# Mutating a minibinder against a Rotaria DUF4476 protein

The starting design was a 63-residue minibinder that laid its second and third helices, and the loop between them, against a DUF4476 domain-containing protein from Rotaria.

Target sequence: MNSMAFDSLVDSVNETGFSNDRVDIIKTTISAAGIVSPSQVAQLLDLIQFSDGKLEVAKWAFDYIHYYDRALYPSVVGKALPFSDAKAELNEHIRRY

Starting binder sequence: SIEEAIRSVLSGEEYYRFMRTFRRFRAERARRRNEEDERESDSTILRKLLRVLVAIAAEERSQ

Computed backbone of the complex, before any changes:
Amino acid sequence: MNSMAFDSLVDSVNETGFSNDRVDIIKTTISAAGIVSPSQVAQLLDLIQFSDGKLEVAKWAFDYIHYYDRALYPSVVGKALPFSDAKAELNEHIRRY
Amino acid sequence: SIEEAIRSVLSGEEYYRFMRTFRRFRAERARRRNEEDERESDSTILRKLLRVLVAIAAEERSQ
């Protein structure tokens, strides 16, 4: 995602109090932008208050990662997930690709 | 209206895809948890998304 769009997304998320609204904004924006980096996803996960919302975004965003960056996803994005079962679920999702 | 503003930034096909995706997420969210989780109105969220859509459109023109 370009830096202007990403900074605007971060600002919009920070202005939004409810965790589920943050998730909806993030998922909708990633779909509209059509592309996001593993580093950008990790930063967005830190803006989500709850582990289930973090995991939902992490699984959703993988479709929008450039093919050559996908190898970085488990280490970069998985690091932003707080629990080993969430990391395992993300790795299982990725394995299906 | 907020919808008219979004339509001015997106193509007709992009607009319908965007709105379908957004409405699906909002409806799925409401259904998964009853009304225990608070949320802003769809219009409030769409206004936040408009600012991001403008930034996305600016990138597309520069490429």
């Amino acid at each position: 995602m370009n830096s202007m769009a990403f900074d605007s997304l971060v600002d919009s998320v920070n202005e939004t109090g409810f965790s589920n609204d943050r998730v909806d904004i993030i998922k909708t924006t990633i779909s509209a932008a059509g592309i996001v980096s593993p580093s950008q996803v990790a930063q967005l996960l830190d803006l989500i208050q709850f582990s289930d919302g973090k995991l939902e975004v992490a699984k959703w965003a993988f479709d929008y990662i450039h093919y050559y960056d996908r190898a970085l996803y488990p280490s970069v994005v998985g690091k932003a997930l707080p629990f080993s079962d969430a990391k395992a679920e993300l790795n299982e999702h990725i394995r299906r690709y | 209206s907020i919808e008219e503003a979004i339509r001015s930034v997106l193509s007709g096909e992009e607009y319908y895809r965007f709105m379908r995706t957004f409405r699906r997420f909002r409806a799925e969210r409401a259904r998964r948890r009853n009304e225990e989780d608070e949320r802003e109105s769809d219009s409030t969220i769409l206004r936040k998304l408009l600012r991001v859509l403008v930034a996305i459109a600016a990138e597309e023109r520069s490429q």

Binder helix 2 set three phenylalanines around target T28 and reached target D21, D24 and E56 with arginines. The loop rested on target F18, while helix 3 ran across target I25 toward the target's N-terminus.

Every structure and binding outcome described here was computed, not measured. Each mutant was made from the best design so far, called the parent sequence, and its mutations were carried forward only where stated.

## A55P

Binder A55, in helix 3, lay against target M4 and A5. Against the parent sequence, A55P was predicted to win on binding, and it became the new parent. Proline touched the same residues, so the contacts did not explain the gain, though its ring may have fitted that nonpolar surface more closely.

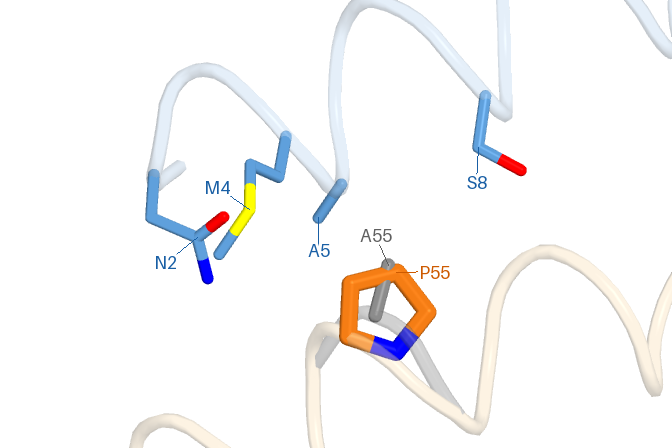
A55P beside target N2, M4, A5 and S8, with the old side chain gray, the new one orange and target residues blue. Each close-up shows one of several predicted models, with close polar atoms joined by dashes; the text goes by what most predictions agree on, which may be fewer bonds.

## F18R/R51M

Binder F18, in helix 2, rested on target T28, and R51, in helix 3, formed a salt bridge with target E15. The change seemed to hurt predicted binding badly. The mutant could not be placed reliably on the target. Losing either the aromatic contact or the charge pair could have been responsible.

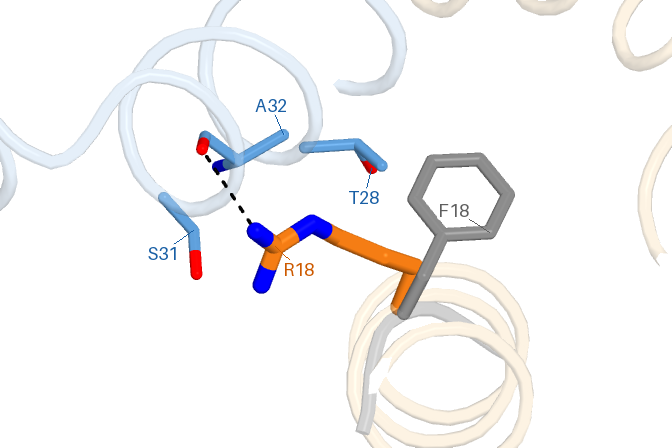
F18R with target T28, S31 and A32.

## T21K

Binder T21, in helix 2, only grazed target S31. The predicted interface of T21K was worse than that of the parent sequence. Lysine gained a hydrogen bond to target S31, which left the decline unexplained by the contacts.

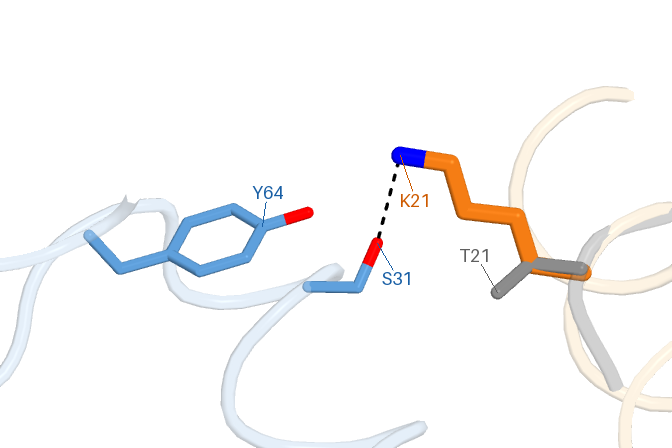
T21K with target S31 and Y64.

## F22L

Binder F22, in helix 2, pressed against target T28. Next to the parent sequence, F22L was predicted to bind far worse. No dependable bound arrangement emerged. Since leucine is also hydrophobic, the position probably needed the size or flat shape of the ring.

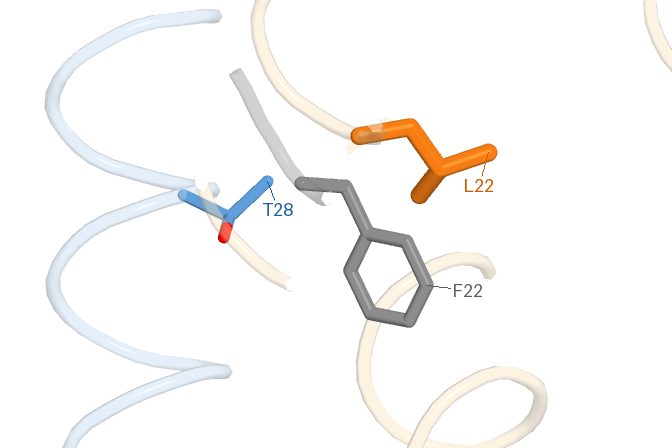
F22L with target T28, the mutant laid onto the parent's pose.

## R24Q/R51K/I56T

Binder R24 brushed target W60, R51 paired with target E15, and I56 sat among target A5, A32 and A33. These mutations left the binder's modelled hold much looser. Q24 made no lasting contact, K51 kept the salt bridge and had a backbone hydrogen bond to target S8, and T56 only skimmed target A5. A smaller, polar residue on the alanine patch was a plausible cause, though it was not tested alone.

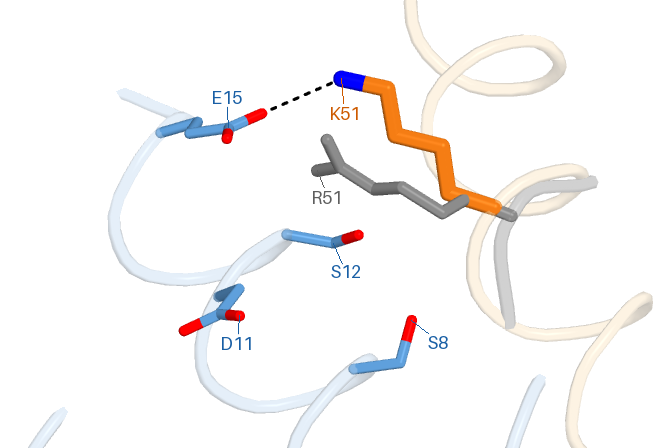
R51K with target S8, D11, S12 and E15.

## F25V/L49Y

Binder F25, in helix 2, covered target K27, T28 and W60, while L49, in helix 3, met target I25 and T28. In this mutant, the predicted hold was weaker. V25 touched target D24 and W60. Y49 kept leucine's contacts and hydrogen-bonded to target T28 and the D24 backbone, but binder R26 lost its salt bridges. The new bonds apparently did not offset the lost packing and charge pairing.

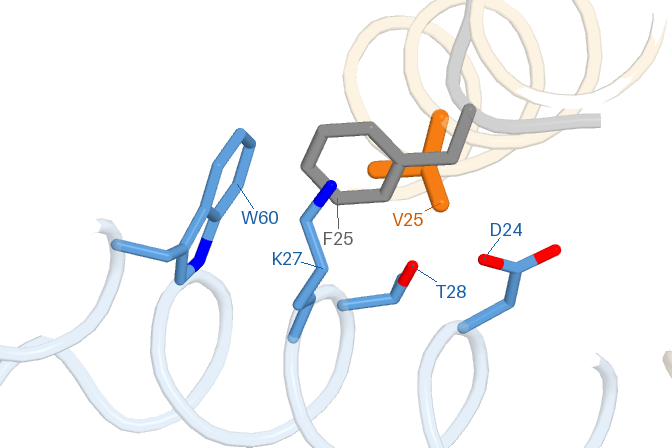
F25V with target D24, K27, T28 and W60.

## F25K/I56Y/E59K

Binder F25 lay on target K27, T28 and W60, I56 occupied the alanine patch, and E59 hydrogen-bonded to target N2. Against the parent sequence, the mutant was predicted to lose heavily. Its position on the target was uncertain. Lysine near target K27 may have been repelled, or tyrosine may have been too bulky for the patch.

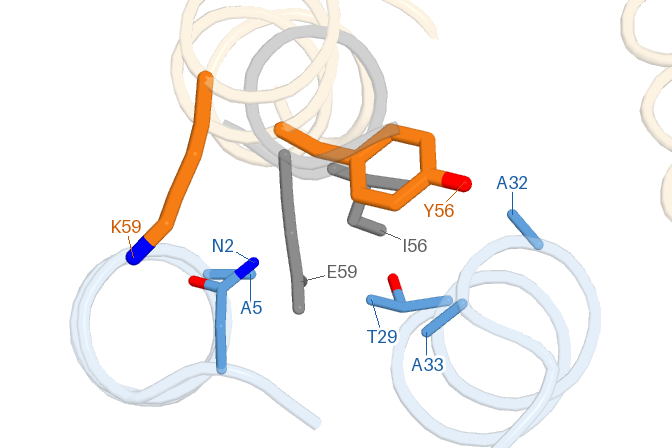
I56Y and E59K with target N2, A5, T29, A32 and A33.

## F22V/R24K

Binder F22 leaned on target T28, and R24 just reached target W60. The change appeared to do great harm to computed binding. V22 lost steady contact and K24 grazed target S31. Binder F18 also left target T28, and F25 left target K27 and W60, suggesting that the ring at position 22 had helped seat its neighbours.

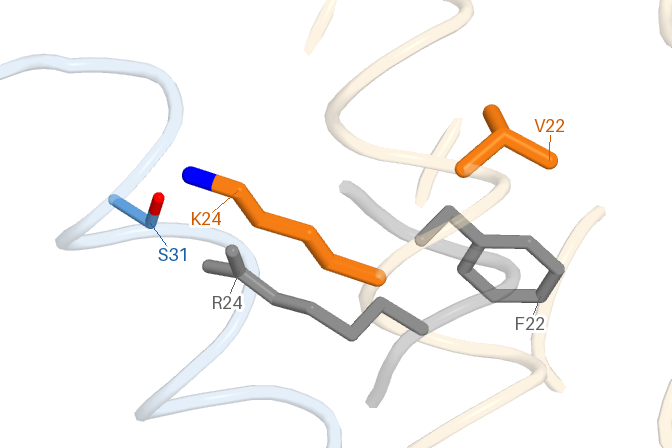
R24K and F22V with target S31, the old binder laid onto the new pose.

## F22R/R29G/I45V

Binder F22 touched target T28, and I45 touched target D21 and I25. Binder R29 lay along target N20 and V23 and bridged to target D24 and E56. The modelled interface was far worse than the parent's. R22 hardly met the target, G29 made no stable contact, V45 retained only target I25, and binder R26 lost its salt bridges. Removing F22 may have sufficed, but the effects could not be separated.

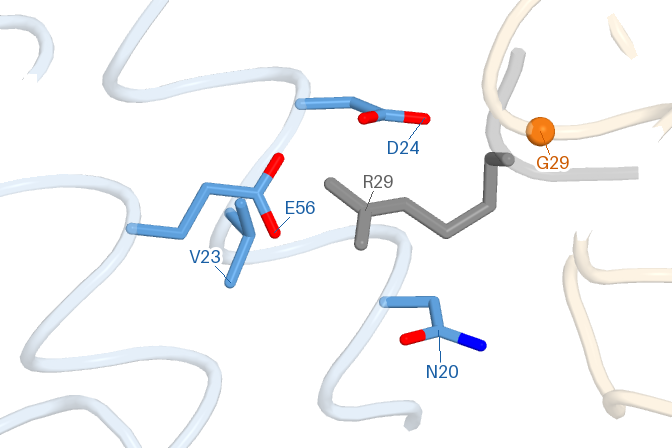
R29G with target N20, V23, D24 and E56.

## R17S/F25I/I56L

Binder R17 skimmed target S31, F25 covered target K27, T28 and W60, and I56 sat on the alanine patch. The mutant was expected to bind about as well as the parent sequence. S17 had no steady partner, I25 kept the ring's contacts and added target D24, and L56 reached all three alanines. Both nonpolar sites seemed to accept a large aliphatic side chain.

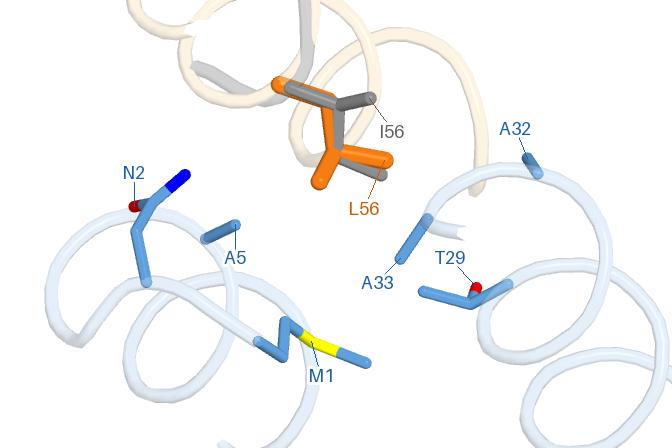
I56L with target M1, N2, A5, T29, A32 and A33.

## R26G/R32K/D37G

Binder R26 formed salt bridges with target D21 and D24, R32 paired with target E56, and loop residue D37 brushed target N20. The mutations left the predicted hold looser. None of the replacements kept a steady contact. Binder R39 picked up target D21, but this probably could not make up for the lost charge pairs.

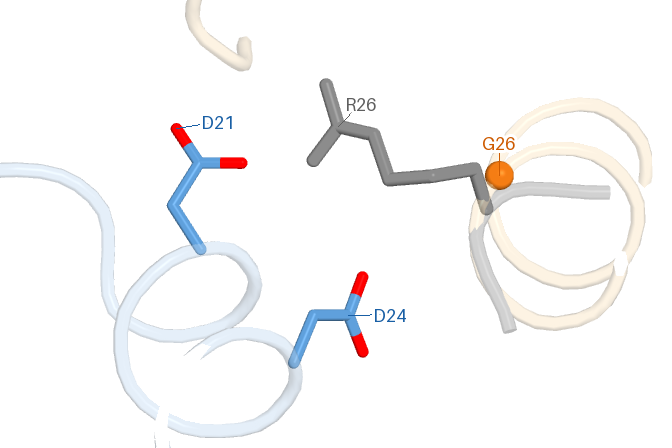
R26G with target D21 and D24.

## R26H/K48Y

Binder R26 paired with target D21 and D24. K48, in helix 3, hydrogen-bonded with target S12, E15 and T16 and lay on target I25. In this mutant, the computed hold was much weaker. H26 scarcely reached the aspartates, Y48 kept most of lysine's partners but not target T16, and binder F25 left target T28. Losing two positive charges facing an acidic surface was a likely reason.

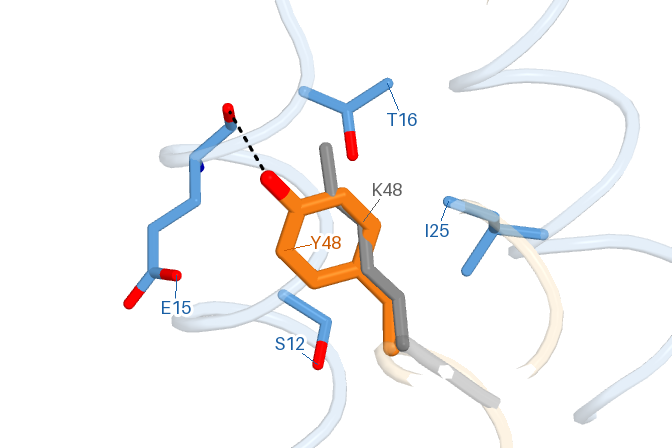
K48Y with target S12, E15, T16 and I25.

## R29S/E40G/E59D

Binder R29 bridged to target D24 and E56, loop residue E40 met target F18 and D21, and E59 hydrogen-bonded to target N2. Against the parent sequence, the prediction was roughly a tie. S29 hydrogen-bonded to target D24, G40 kept the backbone bond to target D21, and D59 still touched target N2. A new salt bridge from binder E28 to target K27 may have helped offset the losses.

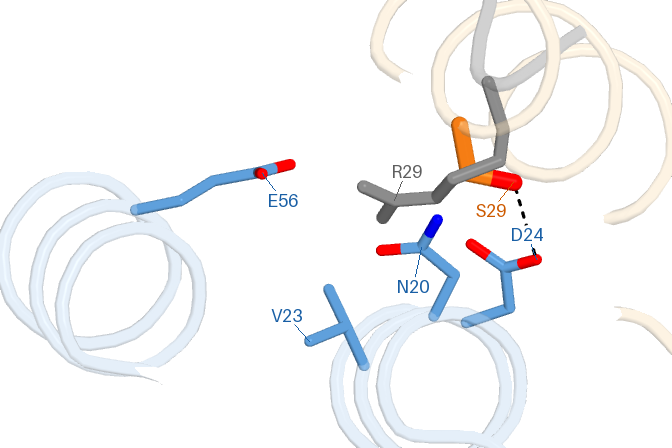
R29S with target N20, V23, D24 and E56.

## R39F/E60R

Binder R39, in the loop, lightly touched target F18 and D21, and E60, late in helix 3, grazed target A32. The change seemed to help predicted binding, and both mutations entered the parent sequence. F39 remained peripheral, whereas R60 hydrogen-bonded to the backbone of target A32. That bond may have anchored the helix end, although neither mutation was tested alone.

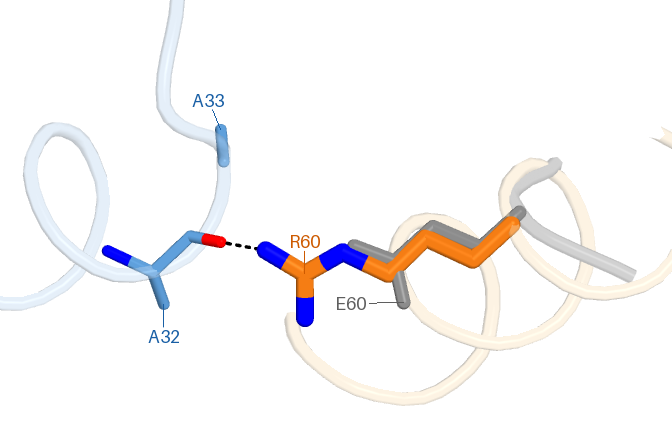
E60R with target A32 and A33.

## E38N

Binder E38, in the loop, lay against target F18. The computed interface of E38N was about equal to the parent's. Asparagine made the same contact, suggesting that the negative charge mattered little here.

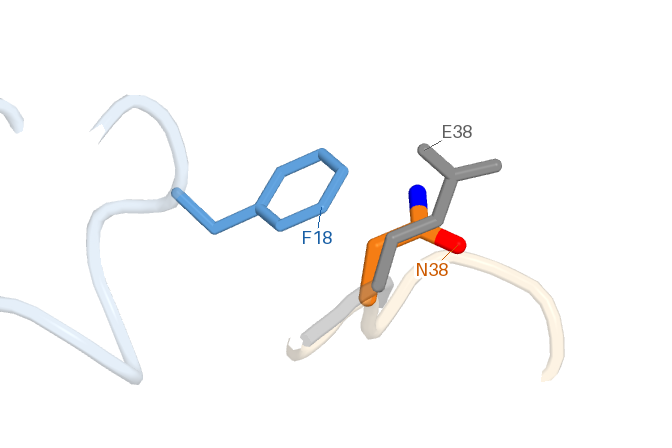
E38N with target F18.

## L49H

Binder L49 nestled against target I25 and T28. Next to the parent sequence, L49H was predicted to bind worse. Histidine kept both contacts and hydrogen-bonded to target T29, but binder F22 lost target T28 and R26 lost target D24. Like tyrosine earlier, a polar ring here seemed to disturb helix 2.

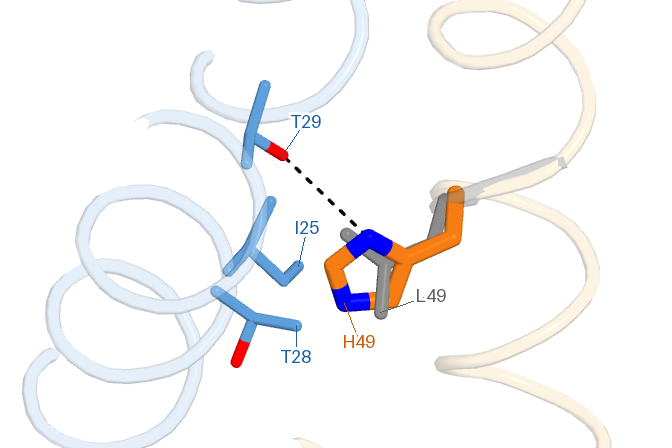
L49H with target I25, T28 and T29.

## F25I/R32K/R51K

Binder F25 covered target K27, T28 and W60, and R32 paired with target E56. Binder R51 bridged to target E15 and hydrogen-bonded with target S8 and S12. The mutations left the modelled hold tighter, and all three joined the parent sequence. I25 added target D24, K32 only brushed target E56, K51 lost the bond to target S12, and binder F18 gained target A32. Helix 2 may have seated better, but similar packing had accompanied F25I in an earlier tie, so the cause remained unclear.

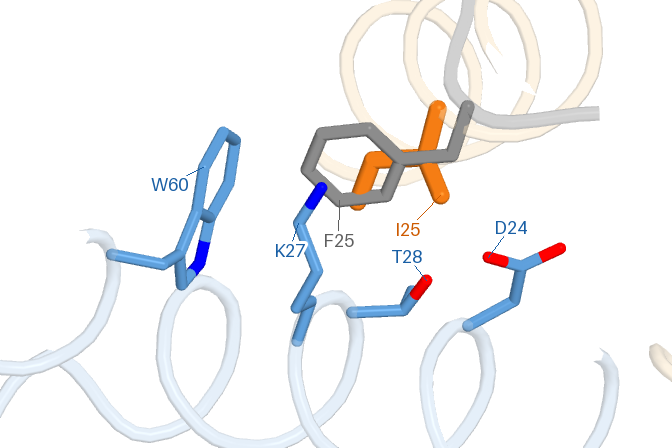
F25I with target D24, K27, T28 and W60.

## R26Y/R29L/K48L

Binder R26 and R29 supplied salt bridges to target D21, D24 and E56, while K48 engaged target S12, E15, T16 and I25. In this mutant, the predicted hold was far weaker. No trustworthy placement was found, probably because three positive charges had been stripped from a face that met acidic residues.

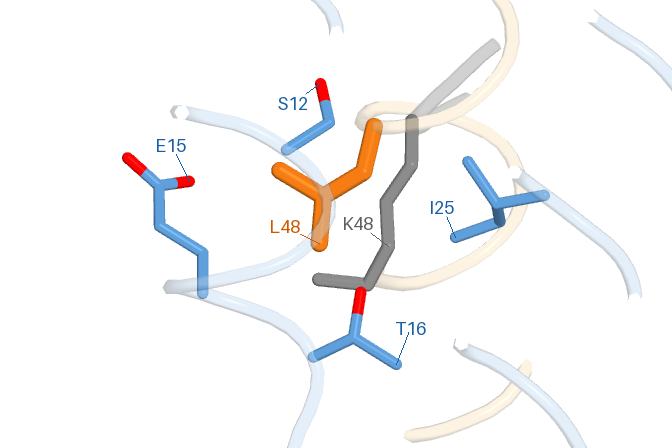
K48L with target S12, E15, T16 and I25.

## F22T

Binder F22 rested on target T28. Against the parent sequence, F22T was predicted to lose by a wide margin. Threonine still touched target T28, but binder F18 slipped off target A32. A small side chain apparently could not replace the ring's support.

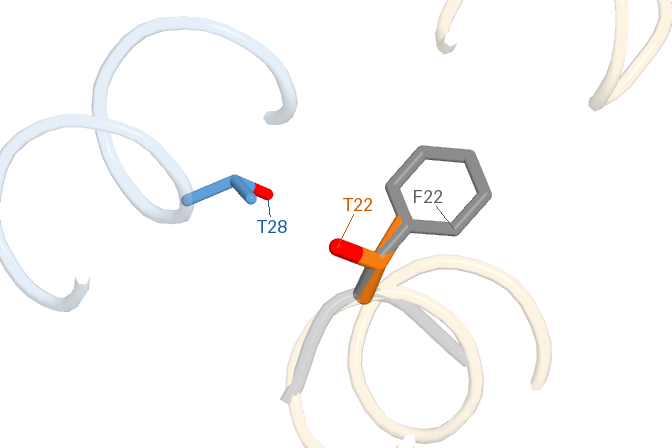
F22T with target T28.

## A55P/R39F/E60R/F25I/R32K/R51K

The best design overall carried these six mutations. It was predicted to bind far better than the starting design, with a confidently modelled interface.

Final binder sequence: SIEEAIRSVLSGEEYYRFMRTFRRIRAERARKRNEEDEFESDSTILRKLLKVLVPIAAERRSQ

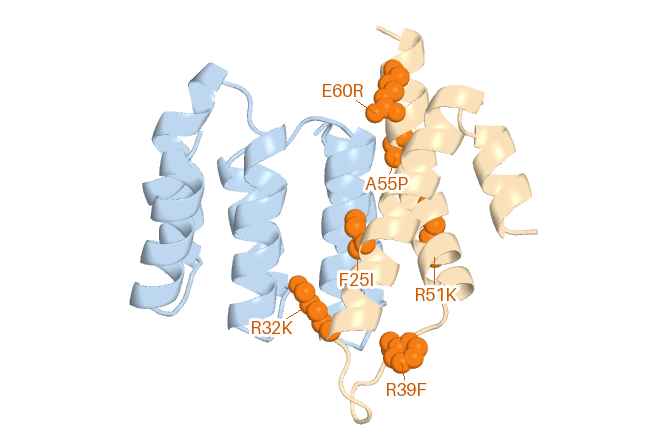
The whole final complex, with the target pale blue, the binder pale orange and side chains that differ from the start as orange spheres.

## What the target wanted from a binder

The predictions favored a nonpolar core around target I25 and T28. Binder F22 was the clearest requirement, as every mutant that replaced it fared far worse. Leucine suited binder position 49, phenylalanine or isoleucine suited 25, and phenylalanine stayed at 18. Along helix 3, the models preferred proline to alanine at 55 and accepted isoleucine or leucine at 56, against the target's alanines.

Around that core, they favored positive side chains: binder R26 facing target D21 and D24, K48 near target S12 and T16, and lysine or arginine at 51 facing target E15. Arginine at 60 may have added a useful backbone contact. These preferences were inferred from combined mutations. Binder positions 29, 32, 38 and 40 appeared more forgiving.

The predictions argued against shrinking F22, putting charged or polar side chains on the nonpolar patches, and removing several positive charges together. An added hydrogen bond was no guarantee of improvement, since T21K and L49H each gained one and were still predicted to bind worse.